# Designing a minibinder against an OsmC-like protein

The target is an OsmC-like protein from Dacrymycetaceae.

Target sequence: MVPPKELGGKGDGHNPEQLFAIGYAACFLGAFRLAAARSHVKLPDTTTVESHVGLGPYGPGFAIAVELNVTVPGKESEKEVVEAAAHTAHNEICPYSNATRGNVDVKLNVKFA

Starting binder: GFEEDLRFIAKRYGGATITFEVEPAKDDEYYLKLVLKDKNGKVVARASSENSPYSKSYIKELKELFKENGFKVED

The two are predicted to dock like this:
Amino acid sequence: MVPPKELGGKGDGHNPEQLFAIGYAACFLGAFRLAAARSHVKLPDTTTVESHVGLGPYGPGFAIAVELNVTVPGKESEKEVVEAAAHTAHNEICPYSNATRGNVDVKLNVKFA
Amino acid sequence: GFEEDLRFIAKRYGGATITFEVEPAKDDEYYLKLVLKDKNGKVVARASSENSPYSKSYIKELKELFKENGFKVED
């Protein structure tokens, strides 16, 4: 199989997945805070989003896949409301999620470290 | 495009810092992880890509792109 680095392996061409990854993580955090606020839950300032983007073969070309790992320290007692807010952010609010829906495989994980 | 997205992120976090964490891959390439910090130095987002190493020259160009769009860049 063609390894992902052919799209940017030598680094002389534009390789946009890092820009996509950081944009998605940053914008998803904003959508998550908005969804939580609408449900009357204030997320801790230590809340983070880590975006892990993979690039692989898809038919004659390539596709991206995304894993969003959301960490919400100290909110396990509100786990159900916080997880619902994260899914609302993904399903309704985040522009990156809206742009990827039905096209890009996006996995959303919420952790309460 | 991407530059507009970068400017939006920089404005939203009020003086955002982006850290480039690199790890050697094969040949003259590096795996890259980006760490976004807000104006207070708190990590708010991280990004990585699997099996997508970058040349040193591309990483340099990417650092300049972030600087041009309102980020403080750290190594």

All structures and effects on binding described here are computed predictions, not measurements.

## 1. What do V44L and R46I do in the binder's third strand?

V44L/R46I ranks about level with the starting design, which remains the baseline. Binder Val44 and Arg46 form backbone hydrogen bonds with the target strand carrying Val49 and Ser51. The mutant cannot be placed reliably, so the fate of that pairing is unclear.

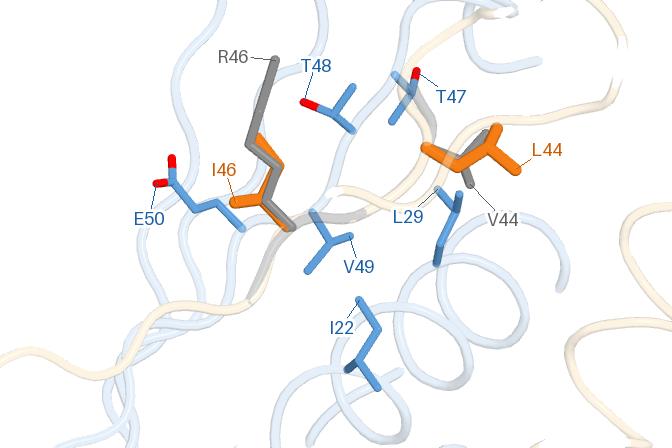
R46I and V44L near target Leu29, Val49 and Glu50, with old side chains gray, new ones orange and target residues blue. Each close-up shows one of several predicted models, with close polar atoms joined by dashes; only those that persist from model to model count as bonds in the text.

## 2. What happens with F2S and K42N?

F2S/K42N improves the modelled interface and becomes the baseline. In the binder's first helix, Phe2 lay against target Pro16 and Leu19, whereas serine just grazes Leu19. Loop residue 42 stays peripheral. Binder Val43 and Val44 gain contacts with target Thr48 and Leu29, perhaps reflecting a better-seated strand, but neither mutation can be credited alone.

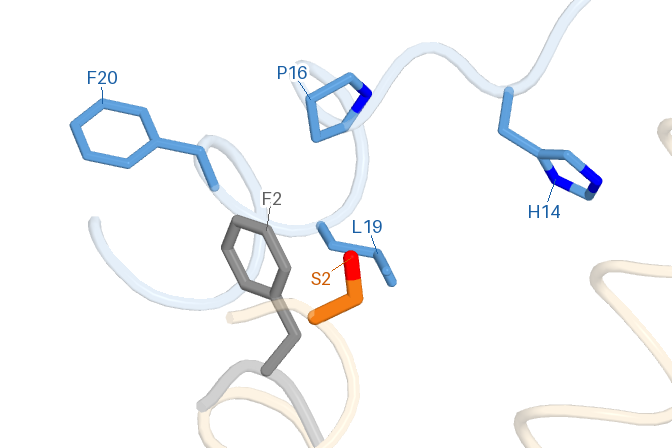
F2S beside target Pro16 and Leu19.

## 3. How does A47L/E50M/L62S fare?

It ranks far lower, has no dependable bound structure and is dropped. Binder Ala47, in the third strand, nestles against target Ala21 and Ile22, where leucine may not fit. The other mutations could also matter, since binder Glu50 meets target His52 and binder Leu62 covers target Leu19.

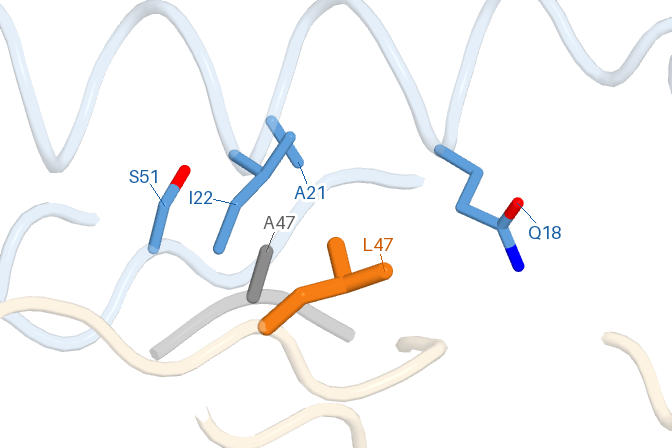
A47L facing target Ala21 and Ile22.

## 4. Does N42R make a difference?

N42R leaves the ranking essentially unchanged and is not kept. The longer loop side chain reaches target Asp45 and Thr46, while binder Val43 loses target Thr48, so the contact changes may cancel out.

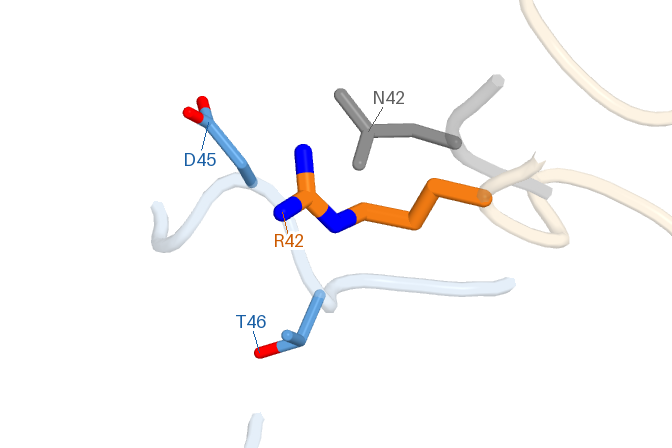
N42R next to target Asp45 and Thr46.

## 5. What does Y58E do in the second helix?

Y58E is predicted to boost binding and is carried forward. Tyrosine lay against target Gly13 and His14 and hydrogen-bonded to the backbone of Asn15. Glutamate only brushes target Lys10, so the contacts do not explain the gain. A flexible, charged side chain may suit this loop better than a bulky ring.

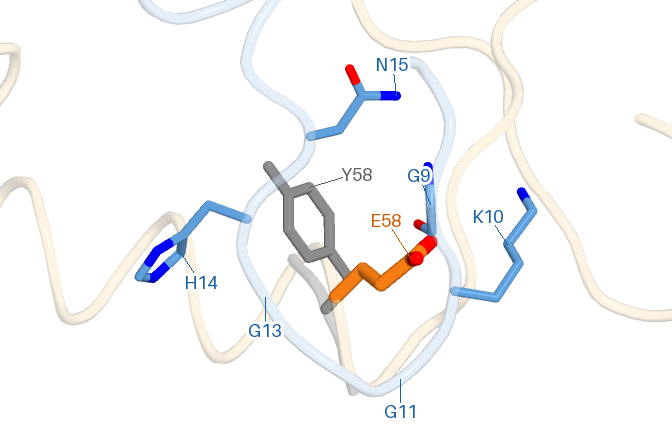
Y58E by the target loop containing Lys10, Gly13, His14 and Asn15.

## 6. What comes of K33N/A47Y/E58Q?

This mutant comes out far behind in the prediction and is discarded, with its placement uncertain. Binder Lys33, in the second strand, and Glu58 had only marginal contacts. That makes Tyr47 the likeliest cause, as it puts a large ring where a methyl group met target Ala21 and Ile22.

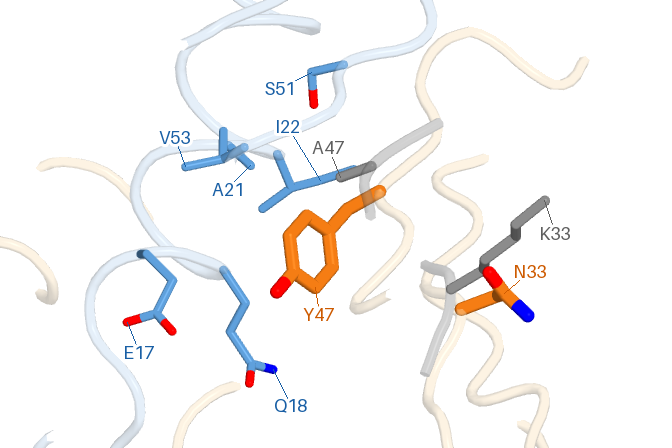
A47Y and K33N around target Gln18, Ala21 and Ile22.

## 7. What about S2G with A47I?

With S2G/A47I the modelled interface deteriorates sharply, so the baseline stands. No trustworthy complex emerges. Glycine removes the side chain touching target Leu19 and may loosen the first helix. Still, every mutant that enlarges binder Ala47 has fallen far, suggesting a tight space, although none changes that position alone.

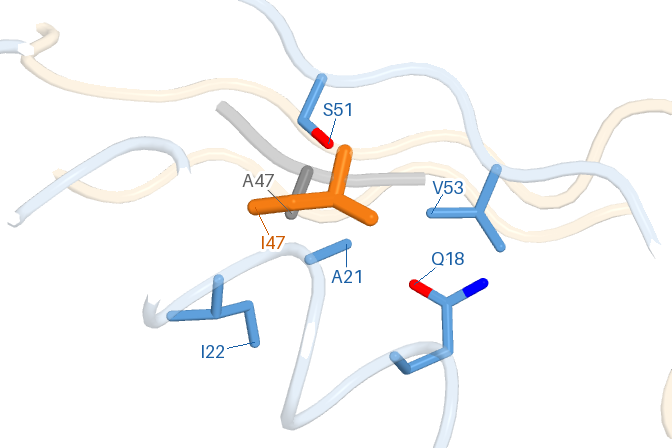
A47I near target Ala21, Ile22 and Ser51.

## 8. How do the aromatic mutations L32Y and L62F behave?

L32Y/L62F ties with the baseline and is set aside. In the binder's second strand, Tyr32 keeps leucine's contact and backbone hydrogen bond with target Gln18. Binder Phe62 trades target Leu19 for Gly13 and His14, and binder Tyr54 loses Gln18. Both sites seem to have room for a ring, without evident benefit.

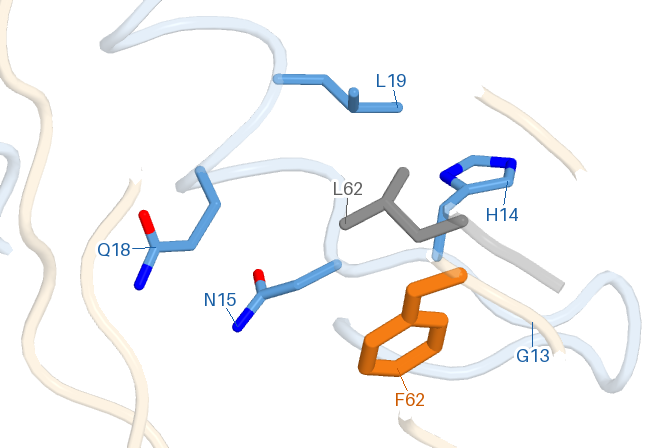
L62F among target Gly13, His14 and Leu19.

## 9. What is the effect of S52A?

S52A makes no appreciable difference to the prediction and is not retained. This loop serine only skims target Asn15 and Glu17, and alanine still skims Asn15. The hydroxyl appears dispensable.

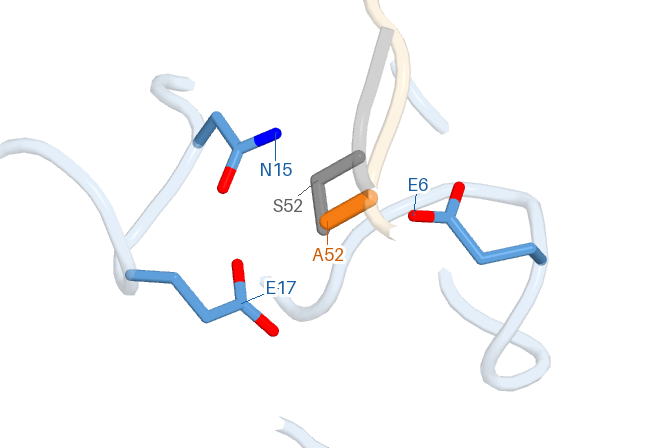
S52A near target Asn15 and Glu17.

## 10. Where does R46I/S48I/L62M land?

It ranks higher and becomes the baseline. Both isoleucines preserve the backbone pairing with the target strand. Ile48 replaces serine's hydrogen bond to target His52 with side-chain contact against Glu50 and His52. Binder Met62 keeps target Leu19 and adds Asn15 and Gln18, while the backbone bond to Gln18 passes from binder Leu32 to Ala47.

Beta-branched residues favor strands, and methionine adapts to uneven surfaces. Either effect could contribute.

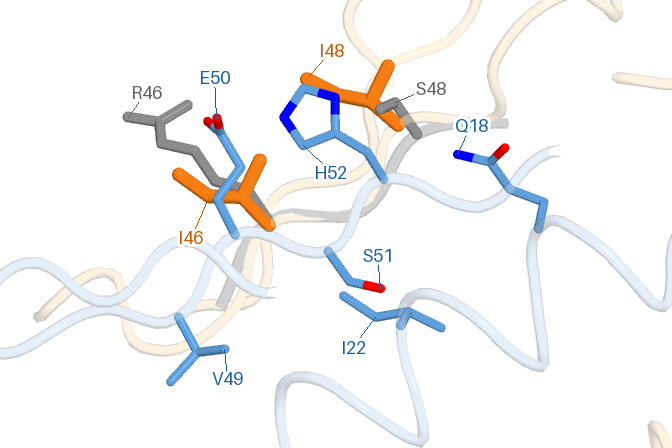
S48I and R46I along target Val49, Glu50, Ser51 and His52.

## 11. What follows from S49H and E58D?

S49H/E58D comes out ahead in the prediction, and both mutations stay. Histidine, in the third strand, keeps serine's contact with target Glu17 but loses its backbone bond to Gln18. Asp58 remains at the fringe of target Asn15. Binder Tyr13 gains a hydrogen bond to the backbone of target Ala26 and binder Leu65 meets Leu19, while some first-helix contacts fade. These mixed changes offer no clear explanation.

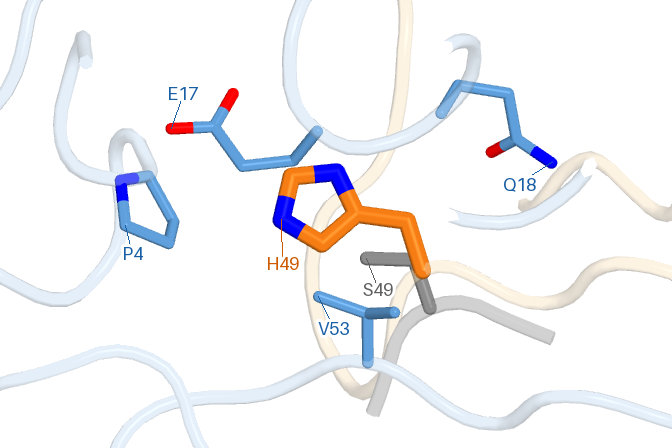
S49H beside target Glu17 and Gln18.

## 12. What do V44L and H49V do together?

V44L/H49V improves the modelled interface and is adopted. Binder Leu44 retains the contact with target Leu29 and the backbone pairing with target Val49. The binder's new Val49 touches target Gln18 as well as Glu17. Binder Tyr54 gains a hydrogen bond to Gln18, though binder Tyr13 loses its bond to Ala26.

Valine's preference for strands may help, as may leucine's longer reach. V44L was also in the level first mutant, so any benefit may depend on context.

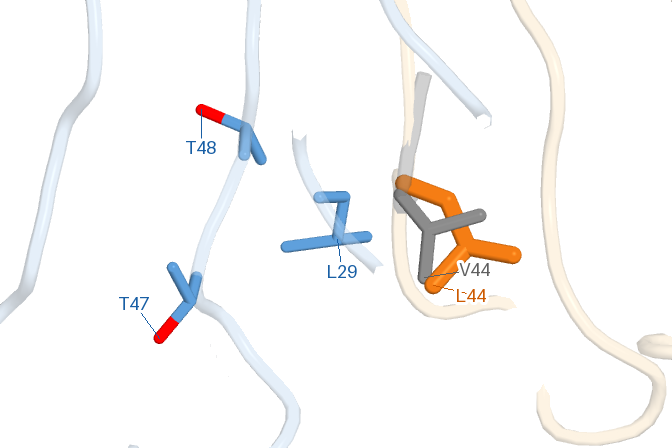
V44L near target Leu29, Thr47 and Thr48.

## 13. How does D5T/F8M/P53I compare?

It ranks alongside the baseline and goes no further. In the first helix, Thr5 gives up aspartate's hydrogen bond to target Tyr96, and residue 8 stays off the interface. Loop residue Ile53 just reaches target Gly9. A new salt bridge between binder Glu29 and target Lys5 may offset the lost bond.

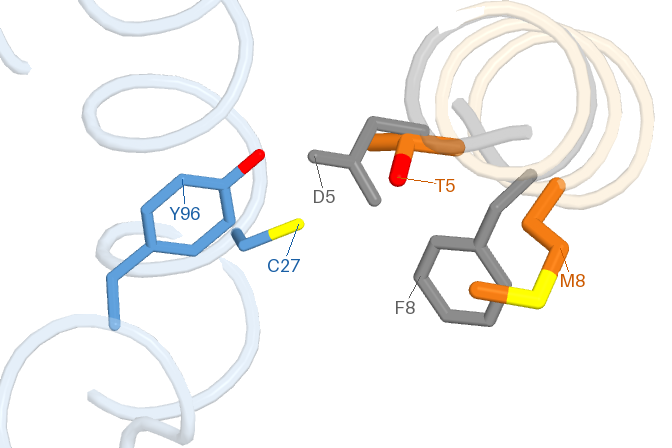
D5T and F8M with target Cys27 and Tyr96.

## 14. Do R12M and E29Y change anything?

R12M/E29Y leaves predicted binding about the same, so neither is kept. Met12, in the first helix, lightly touches target Ala26 and Gly30, and binder Tyr29 makes no lasting contact. Binder Tyr13 gains hydrogen bonds to the backbones of Ala26 and Gly30, but the ranking does not follow.

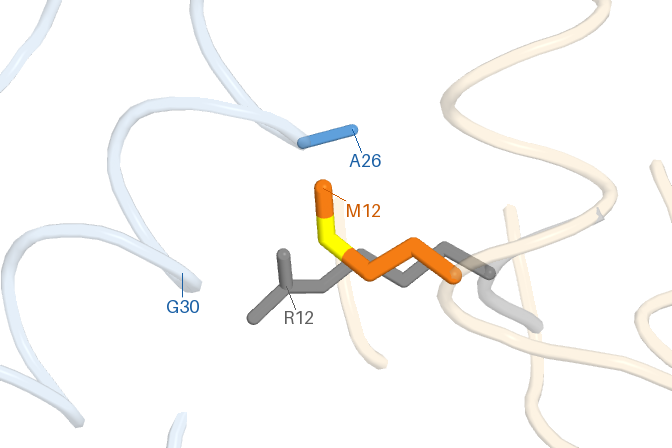
R12M near target Ala26 and Gly30.

## 15. What happens with I48V and D58N?

I48V/D58N draws level in the prediction, and the baseline holds. Binder Val48 maintains the strand pairing and the contact with target His52, so either beta-branched residue seems adequate. Binder Asp58 forms a salt bridge with target Lys5 in this baseline, and asparagine exchanges it for a hydrogen bond to target Asn15.

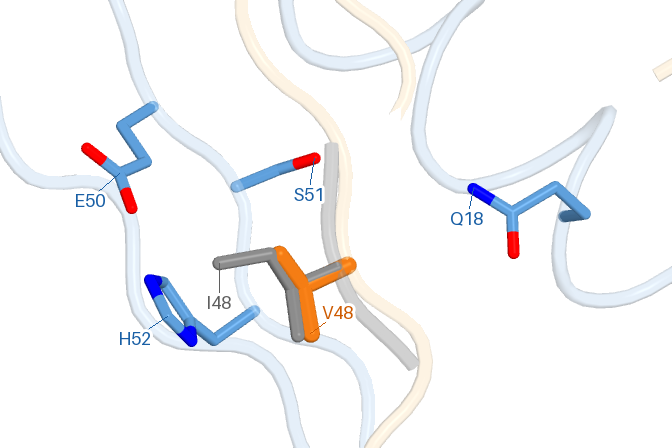
I48V beside target Glu50, Ser51 and His52.

## 16. And F8M with D58E?

F8M/D58E ranks neither clearly higher nor lower and is left behind. Binder residue 8 again has no persistent partner. Glu58 loses the salt bridge to target Lys5 without a replacement, suggesting that this bridge contributes little.

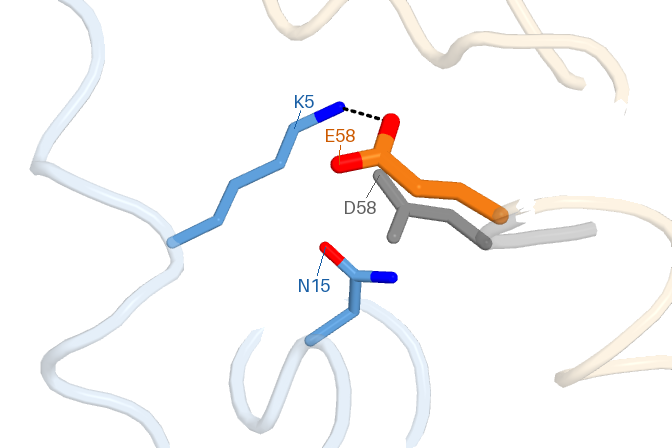
D58E near target Lys5 and Asn15.

## 17. What is the result of L32A/I46F?

L32A/I46F is predicted to diminish binding greatly and is rejected. Its bound arrangement is unresolved. Alanine shortens the side chain that rested on target Gln18 and may weaken the binder's own sheet. Phenylalanine adds bulk to the paired strand beside target Glu50. Either could be responsible.

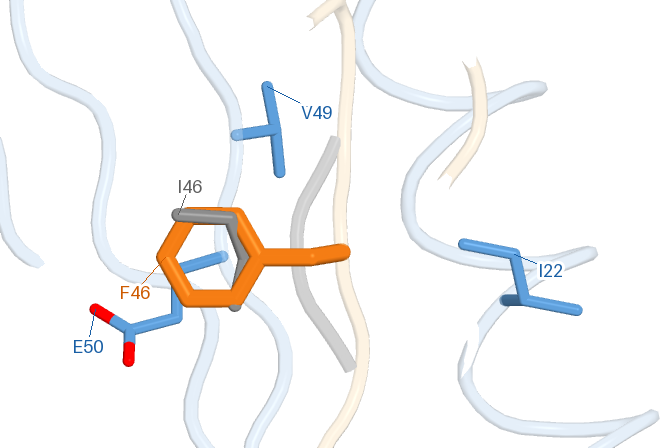
I46F near target Ile22, Val49 and Glu50.

## What does this target want from a binder?

The best design is the one from mutant 12, carrying F2S/K42N/V44L/R46I/S48I/S49V/Y58D/L62M. It ranks far above the start, and its interface is predicted with confidence.

Final binder: GSEEDLRFIAKRYGGATITFEVEPAKDDEYYLKLVLKDKNGNVLAIAIVENSPYSKSDIKEMKELFKENGFKVED

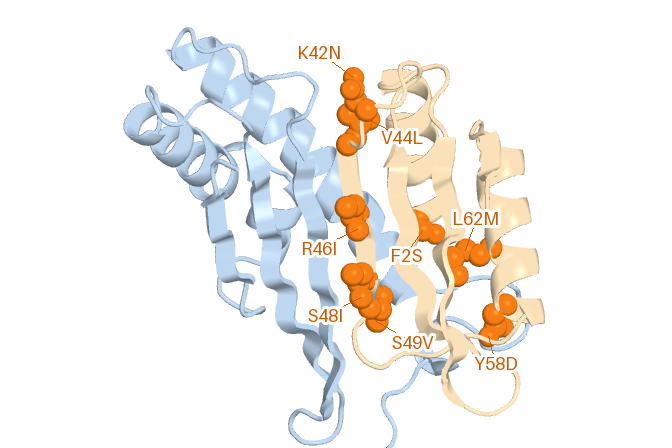
The final complex, with the target pale blue, the binder pale orange and side chains that differ from the start as orange spheres.

The predictions favor a binder whose residues 44 to 50 pair, backbone to backbone, with target Val49, Ser51 and Val53. Along that binder strand they favor leucine at 44, isoleucine at 46, isoleucine or valine at 48 and valine at 49, though these arrived in combinations. Binder position 47 appears to need something as small as alanine against target Ala21 and Ile22.

Next to the strand, the target helix bearing Gln18, Leu19, Ile22 and Ala26 is covered by hydrophobic binder residues: Ile9, Ile18, Leu32, Leu34, Met62, Leu65 and Phe66. At the rim, the predictions favor aspartate, glutamate or asparagine at binder position 58, with glutamate ranking above tyrosine. Serine serves at position 2, and extra peripheral contacts often bring no gain.

The changes to avoid, on these predictions, are enlarging binder Ala47 and combining a shortened Leu32 with an aromatic residue at 46.